An antibody Fv against the copper chaperone CopZ

An aspartate in a loop near the C terminus of the copper chaperone CopZ lies at the centre of this binding site, between an acidic helix and a neighbouring strand.

Target sequence: MEKAILKVEGMSCSHCEKAVKNAAGSIDGVKSVEVDLSAKTVTVEYDPNAASLDAICDAIEDQGYDVERP

Starting Fv: VH: QVQLVQSGGGVVQPRRSLRLSCAASGFTFSDSIMHWVRQAPGKGLEWVAVINLDGSEKYYADSVKGRFTVSRDNSKNTLYLQMNSLRAEDTSVYYCARAETTGGNIFANRRGLETWGQGTLVTVSS VL: QPVLTQPPSASGSPGQRVTISCSGSSSNIDSRRVNWYQQLPGTAPKLLIYSNSKRASGVPDRFSGSKSGTSASLAISGLQSEDEAVYYCAARAGFGTAEVVFGGGTKLTVL

In silico complex, binder last:
């Protein structure tokens, strides 16, 4: 399991939080997704053998947010 | 059928102004982020400007900032580029282009520039 | 300013496979989605590939895109004479910026 903290722009409301959790959380190998709207971060815990960080970032961007990839 | 039809180009003297128009049909214009991209004769593509869904956010290339203004009229499905203080180096074919988006975020460019106008030539010469 | 570097030209014979490269940096190619555009002579650009490898609507599957590190590639298999065009890669300039950066373009000649 690895943990990544992603900086994400464009998340302004609780609806945004649900959309991000659902999109990133639906990827096989993602264990948890936490959104901090005030810090503008998304924290993901995932199995790197089952999920790639690029796929997780792609899923968040597909919801209309900008992600700074580490 | 999805279309962007451009007009307003021509030959102008330096330091004069032109306004380009880009009329949209076949899609919901007010749900699209719109871009201007130009191409000098024999050269590559250069991004010029972008405008969000309601026109509240606009961004420009450094080469045109302060001289060009992008705008839109969603009731007329039309995108505009007002070009002031024109210079010889502004001579280009100008393209309008549509970016599909989720949520209207101008920084999230998920699908690229999916629809392009036919281009309109602006020639700035003495 | 970030630059996307493409070879100025490429060539191939009908039926062959050609690859066009696009070199960038960690702030654009590595961390951003890459798009590819085709510009046929005398026409507007057309989106071919978006999000590194996804084909736009109506684009044949002989066009494919890939990305590794700071480099992206467009591959055209089963080359046809109508593929003769200029090809551009593009990506956003960076996180939190609206600017789109285009590569210089690669003129593909079909021999």
């Amino acid at each position: 399991m690895e943990k990544a903290i992603l900086k994400v722009e464009g998340m302004s409301c609780s609806h945004c939080e649900k959309a991000v959790k659902n999109a990133a959380g639906s990827i096989d190998g993602v264990k948890s997704v936490e959104v901090d709207l005030s810090a503008k971060t998304v924290t993901v815990e995932y199995d790197p053998n089952a999920a790639s960080l690029d796929a997780i970032c792609d899923a968040i961007e597909d919801q209309g947010y900008d992600v700074e990839r580490p | 059928q999805v279309q962007l039809v451009q007009s307003g180009g021509g030959v102008v003297q330096p330091r004069r102004s032109l306004r380009l128009s880009c009329a949209a049909s076949g899609f919901t214009f007010s749900d699209s982020i719109m871009h201007w991209v130009r191409q000098a004769p024999g050269k590559g593509l250069e991004w010029v400007a972008v405008i969000n869904l309601d026109g509240s956010e606009k961004y420009y290339a450094d080469s045109v900032k302060g001289r060009f203004t992008v705008s839109r009229d969603n009731s007329k499905n039309t995108l505009y580029l007002q070009m002031n203080s024109l210079r010889a180096e502004d001579t280009s074919v100008y393209y309008c282009a549509r970016a599909e988006t989720t949520g209207g975020n101008i920084f999230a460019n998920r699908r690229g520039l999916e629809t392009w106008g036919q281009g309109t030539l602006v020639t700035v010469s003495s | 300013q970030p630059v996307l570097t493409q070879p100025p030209s490429a060539s191939g014979s009908p039926g062959q496979r050609v690859t066009i490269s696009c070199s960038g940096s960690s702030s654009n190619i590595d961390s951003r989605r890459v798009n590819w555009y085709q510009q046929l002579p005398g026409t507007a650009p057309k989106l071919l590939i978006y999000s590194n490898s996804k084909r736009a609507s109506g684009v044949p599957d002989r066009f494919s895109g890939s990305k590794s590190g700071t480099s992206a590639s467009l591959a055209i298999s089963g080359l046809q004479s109508e593929d003769e065009a200029v090809y551009y890669c593009a990506a956003r300039a960076g996180f939190g910026t609206a600017e789109v950066v285009f590569g210089g373009g690669t003129k593909l000649t079909v021999l």

All structures and outcomes here are computed, and none has been tested by experiment. Numbering is sequential along each chain. Antibody residues are labelled heavy or light, and unlabelled residues belong to CopZ.

In the starting model, light R32 and light R92 form salt bridges with the central aspartate, D66, while light R33 pairs with the helix and heavy CDR3 lies along D62 to D66. Each trial modifies the baseline, the best design up to that point.

Trial 1. Light R92L replaces the CDR3 arginine that pairs with D66. The modelled interface deteriorates. No reliable binding pose emerges, probably because leucine leaves the carboxylate without this positive partner.

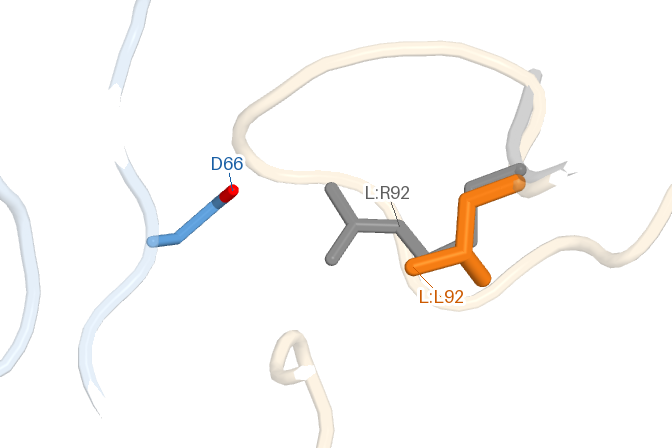
Light R92L near D66, overlaid on the baseline pose, with the old side chain gray, the new one orange and target residues blue. Dashes in these pictures mark polar contacts in a single prediction; only those that persist from model to model count as bonds in the text.

Trial 2. Heavy F107Y adds a hydroxyl to a ring that rests against D66. The modelled interface is essentially unchanged, and the baseline stands. Tyrosine keeps the same packing, so the hydroxyl appears tolerated but of little use.

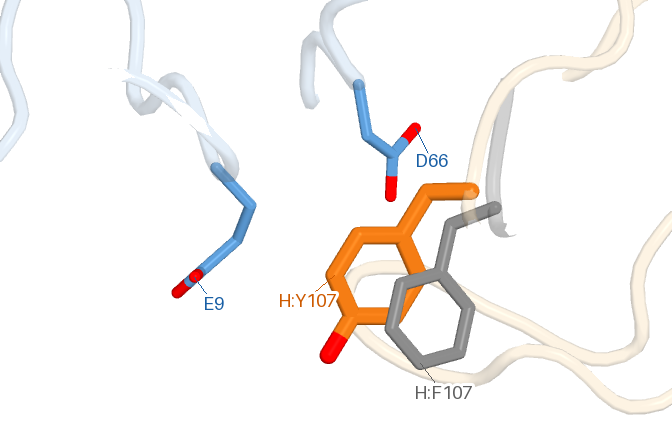
Heavy F107Y with E9 and D66.

Trial 3. Light F95Y makes the same chemical change to a ring lying across K7, E9, D66, V67 and E68. Here the modelled interface deteriorates, and the pose becomes uncertain. This closely surrounded position may lack room or a hydrogen-bond partner for the hydroxyl.

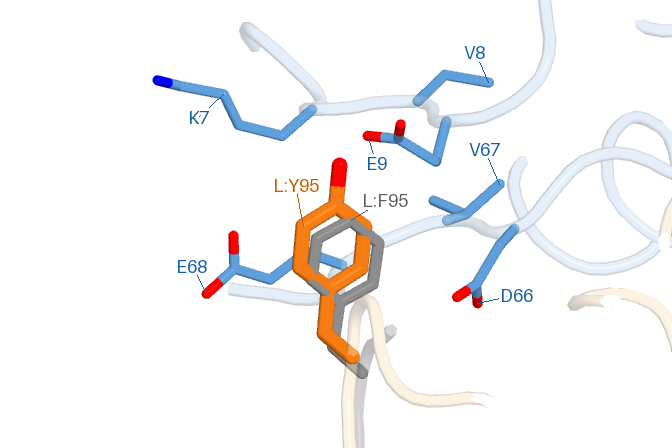
Light F95Y with K7, V8, E9, D66, V67 and E68.

Trial 4. Heavy N105I, heavy F107L and heavy A108L accompany light R33S. The old heavy residues respectively hydrogen-bond to the G64 backbone, pack on D66 and pack on G64, while light R33 forms salt bridges with D58, E61 and D62. The modelled interface deteriorates, leaving no dependable pose. Lost charge pairing with the helix is a plausible cause, although no substitution is isolated.

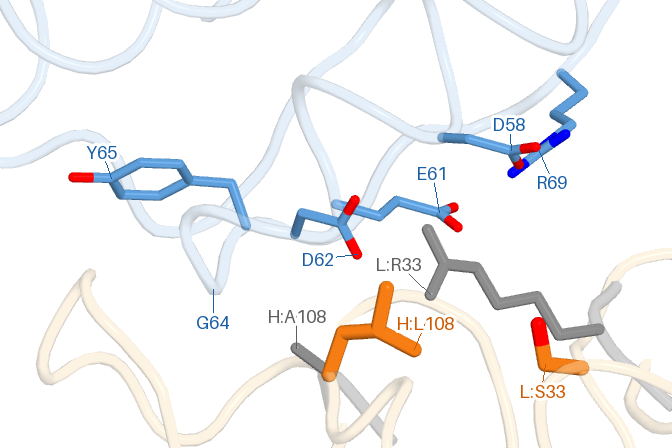
Light R33S and heavy A108L with D58, E61, D62, G64, Y65 and R69.

Trial 5. Heavy F107H and heavy A108Y alter the packing on D66 and G64, light S31G removes a side chain grazing R69, and light R92I replaces a salt-bridge partner of D66. Together they make the modelled interface deteriorate. The placement is uncertain, but trial 1 suggests that losing the charge at light 92 could suffice.

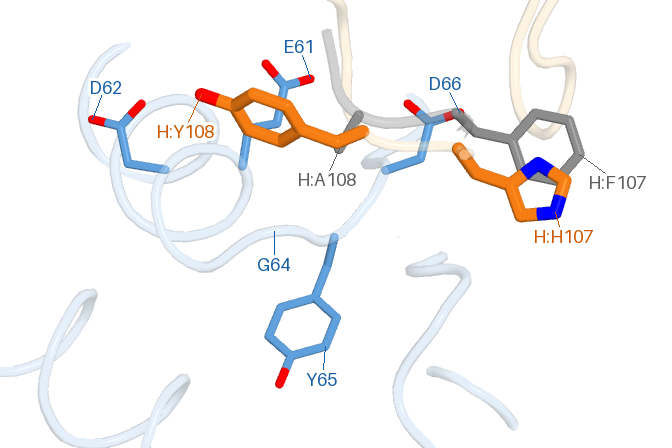
Heavy A108Y and heavy F107H with E61, D62, G64, Y65 and D66.

Trial 6. Light F95L exchanges the ring spanning K7, E9 and D66 to E68 for a branched side chain. The modelled interface deteriorates, with no settled pose. Alongside trial 3, this suggests that phenylalanine's flat, nonpolar shape matters beyond hydrophobicity alone.

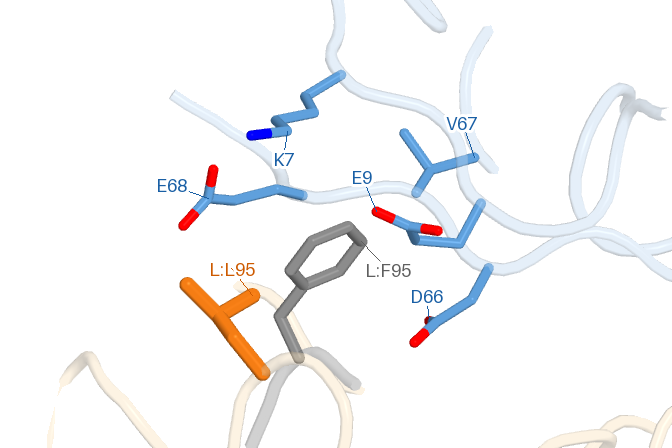
Light F95L, overlaid on the baseline pose, with K7, E9, D66, V67 and E68.

Trial 7. Heavy A108L and heavy R110F change residues touching G64 and D62. Light F95L and light G96M change the ring over the strand and a glycine whose backbone hydrogen-bonds to D66. The modelled interface deteriorates and cannot be placed reliably. Light F95L is unfavourable alone, so little can be inferred about the others.

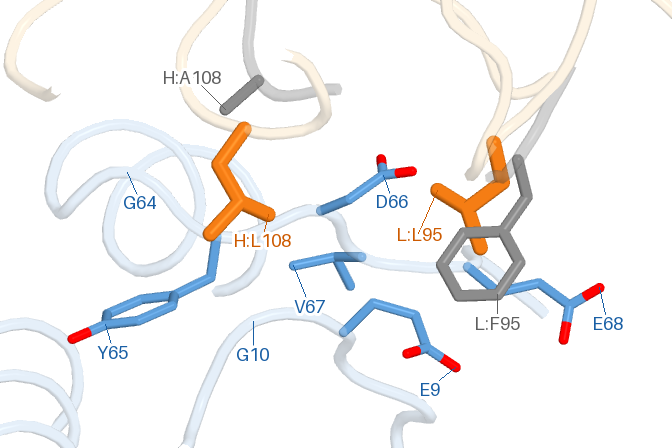
Light F95L and heavy A108L, overlaid on the baseline pose, with E9, G10 and G64 to E68.

Trial 8. Heavy T102I, light R32Y and light F95W are combined. The threonine contacts Q63, the arginine pairs with E61 and D66, and the phenylalanine covers K7, E9 and D66 to E68. The result is a deterioration of the modelled interface, without a trustworthy pose. Tryptophan may be too large, but the effects cannot be separated.

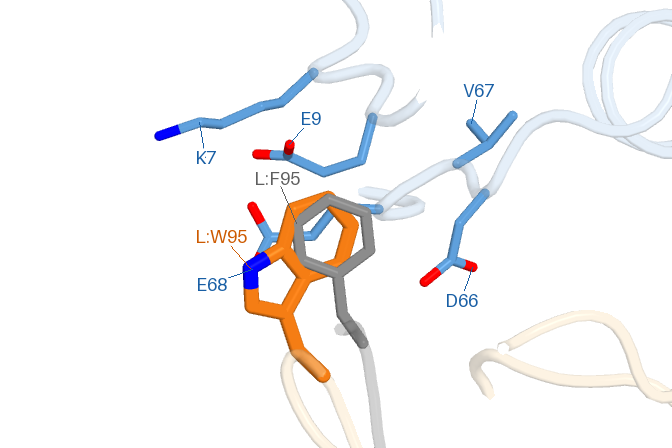
Light F95W, overlaid on the baseline pose, with K7, E9, D66, V67 and E68.

Trial 9. Heavy T102F enlarges the residue against Q63, while light R92G and light F95K replace the D66 salt bridge and the ring beside it. The modelled interface deteriorates, and its geometry is unresolved. Both light positions are sensitive in single substitutions, and the new lysine apparently cannot compensate.

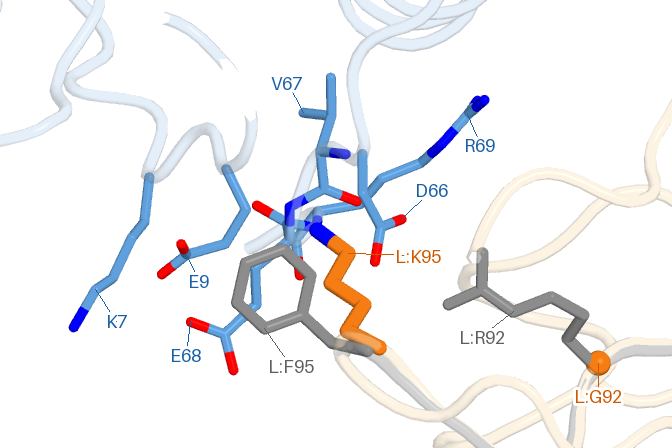
Light F95K and light R92G, overlaid on the baseline pose, with K7, E9 and D66 to R69.

Trial 10. Light R92K substitutes lysine for the arginine paired with D66. The modelled interface improves, and this becomes the baseline. The salt bridge persists, and light F95 now also touches V8. Positive charge seems to be the requirement, and the smaller amine may let the loop settle more closely.

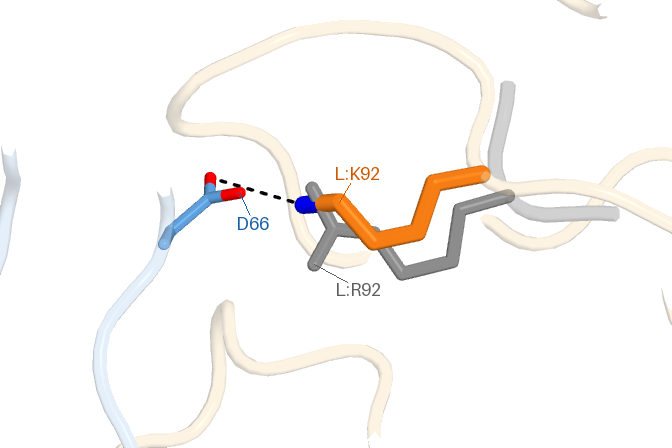
Light R92K with D66.

Trial 11. Heavy N105R, heavy F107Y and heavy R110K accompany light G96K. In the baseline, heavy N105 hydrogen-bonds to the E9 and G64 backbones, heavy F107 packs on D66, heavy R110 bonds to the D62 backbone, and light G96 bonds through its backbone to D66. The modelled interface improves, and all four are carried forward.

Light K96 keeps the backbone bond and adds a salt bridge to E9, which heavy Y107 also reaches. Heavy R105 packs on G10, G64 and Y65 and bonds to the Q63 and G64 backbones, whereas heavy K110 only brushes D62. Fuller coverage around E9 may explain the gain, though no single substitution can be credited.

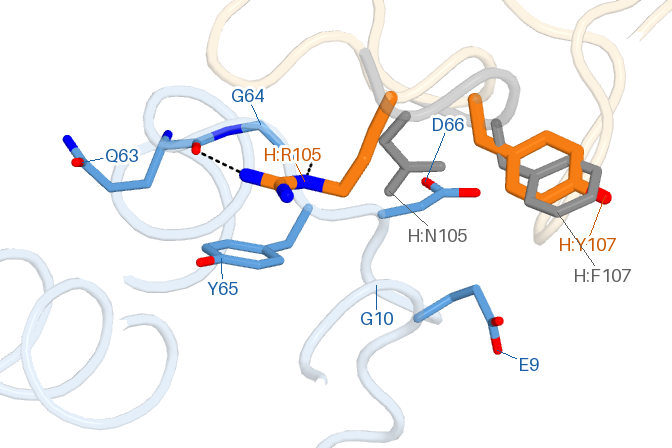
Heavy N105R and heavy F107Y with E9, G10 and Q63 to D66.

Trial 12. Heavy K110P replaces the lysine brushing D62. An improvement in the modelled interface makes this the baseline. Proline has no persistent target contact, and heavy Y107 loses its packing on E9, so contacts do not explain the gain. Proline may instead restrain heavy CDR3 in a useful conformation.

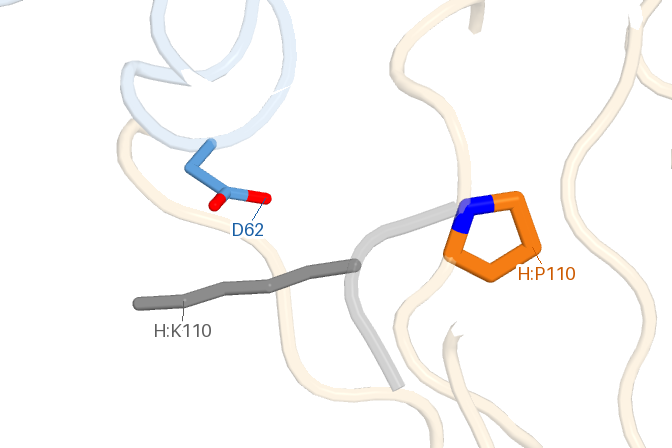
Heavy K110P with D62.

Trial 13. Heavy R105T shortens a residue that hydrogen-bonds to Y65 and to the Q63 and G64 backbones. The modelled interface deteriorates. Threonine merely packs on G64, and heavy T102 leaves Q63, although heavy P110 gains contact with D62. In this setting, the lost hydrogen bonds probably outweigh that gain.

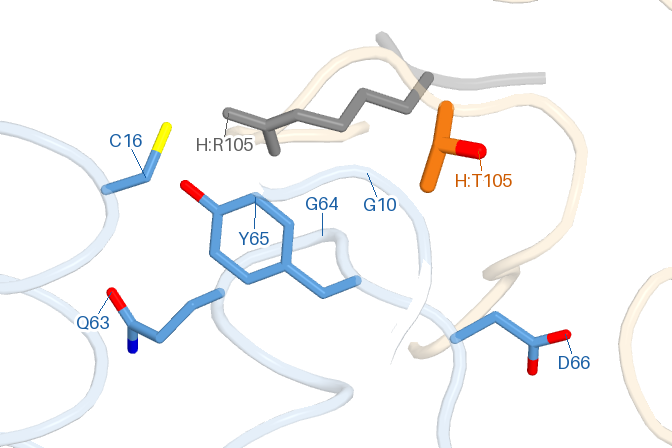
Heavy R105T with G10, C16 and Q63 to D66.

Trial 14. Heavy G104E adds an acidic side chain at a position with no stable target contact. The modelled interface deteriorates sharply. Glutamate scarcely reaches Q63, heavy T102 loses Q63, and heavy R105 trades its backbone bonds with Q63 and G64 for a bond to G10. The loop may need glycine's flexibility, and negative charge is probably ill suited to this acidic surface.

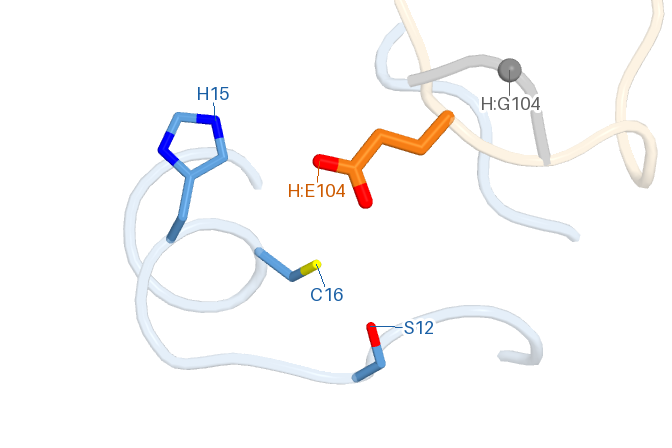
Heavy G104E with S12, H15 and C16, the baseline binder overlaid on the new pose.

Trial 15. Light S31K lengthens a residue packed against R69. The modelled interface holds level, and the substitution is not kept. Lysine only skims R69 and P70. Heavy Y107 regains E9 while light R32 loses its salt bridge to E61, changes that may offset each other.

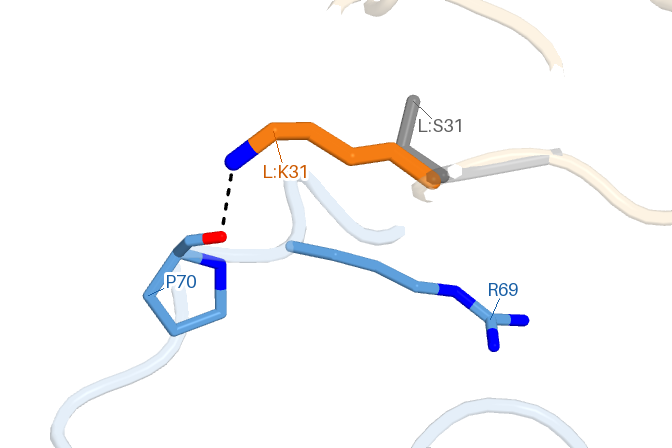
Light S31K with R69 and P70.

Trial 16. Heavy A108Y is combined with light F95L, light K96R and light T97G. The alanine touches G64, the phenylalanine spans K7, E9 and D66 to E68, the lysine contacts E9 and D66, and the threonine grazes D66. A large deterioration of the modelled interface follows, with no reliable pose. Loss of the ring probably contributes, and tyrosine may crowd G64.

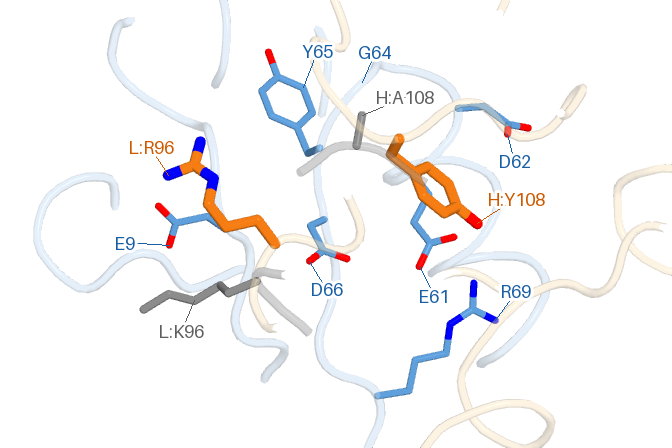
Heavy A108Y and light K96R, overlaid on the baseline pose, with E9, E61, D62, G64, Y65, D66 and R69.

Trial 17. Light R32Q neutralises an arginine that pairs with E61 and D66 and hydrogen-bonds to the V67 backbone. The modelled interface is about the same, so the baseline remains. Glutamine makes no lasting contact, while heavy R105 gains a bond to the G10 backbone and heavy Y107 reaches E9. These gains may compensate, or the arginine's salt bridges may contribute less than they appear to.

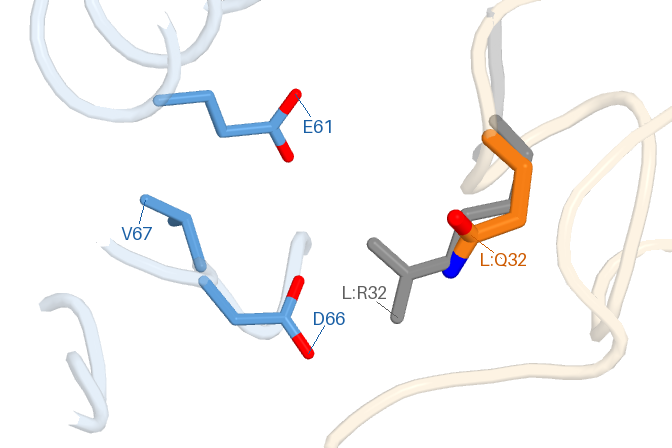
Light R32Q with E61, D66 and V67.

Trial 18. Heavy I33F, heavy R105T and light S31K are combined. The CDR1 isoleucine has no regular target contact, the arginine bonds to Q63, G64 and Y65, and the serine packs on R69. The modelled interface improves, and all three are retained.

Heavy T105 now packs on G10 and Y65 and forms a backbone-to-backbone hydrogen bond with G64, and light K31 packs on R69. Heavy Y107 gains E9 and heavy P110 gains D62, while heavy T102 loses Q63. Neither heavy R105T nor light S31K helps alone. Heavy F33 stays clear of the target and might reposition heavy CDR3, but it is never tested separately.

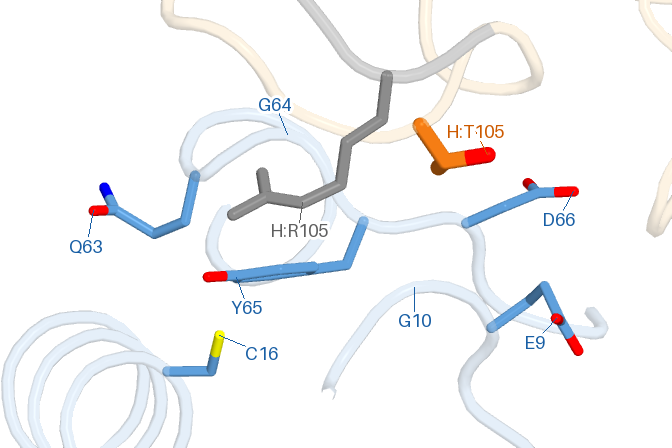
Heavy R105T with E9, G10, C16 and Q63 to D66.

The design from trial 18 is the best overall, with a confidently modelled interface that improves greatly on the start. It carries heavy I33F, N105T, F107Y and R110P, and light S31K, R92K and G96K.

Final Fv: VH: QVQLVQSGGGVVQPRRSLRLSCAASGFTFSDSFMHWVRQAPGKGLEWVAVINLDGSEKYYADSVKGRFTVSRDNSKNTLYLQMNSLRAEDTSVYYCARAETTGGTIYANPRGLETWGQGTLVTVSS VL: QPVLTQPPSASGSPGQRVTISCSGSSSNIDKRRVNWYQQLPGTAPKLLIYSNSKRASGVPDRFSGSKSGTSASLAISGLQSEDEAVYYCAAKAGFKTAEVVFGGGTKLTVL

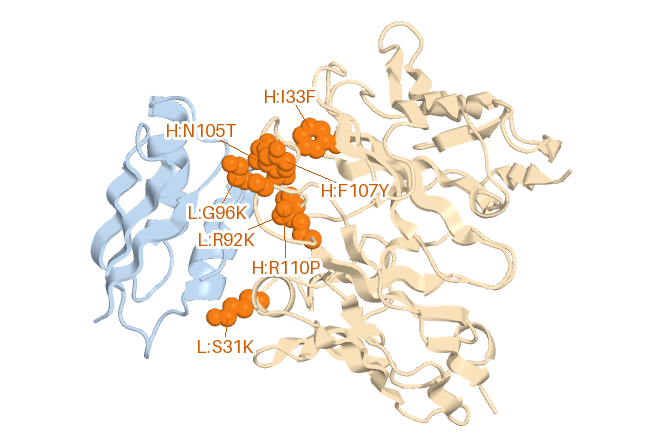
The final complex, with CopZ pale blue, the binder pale orange and side chains that differ from the start as orange spheres.

For this site, the predictions favour positive charges placed against particular carboxylates: lysine at light 92 for D66 and, on evidence from combined substitutions only, lysine at light 96 for E9 and arginine at light 33 for D58, E61 and D62. The charge at light 32 appears more dispensable. They also favour phenylalanine at light 95, lying across K7, E9 and D66 to E68.

In heavy CDR3, the models prefer glycine at 104 and proline at 110, and accept either phenylalanine or tyrosine at 107. Heavy 105 appears to need a hydrogen bond to the G64 backbone, with threonine succeeding only alongside other substitutions. The predictions argue against an uncharged residue at light 92, replacing light F95 and placing glutamate at heavy 104. Bulky residues at heavy 108 also look unpromising, though they occur only in combinations.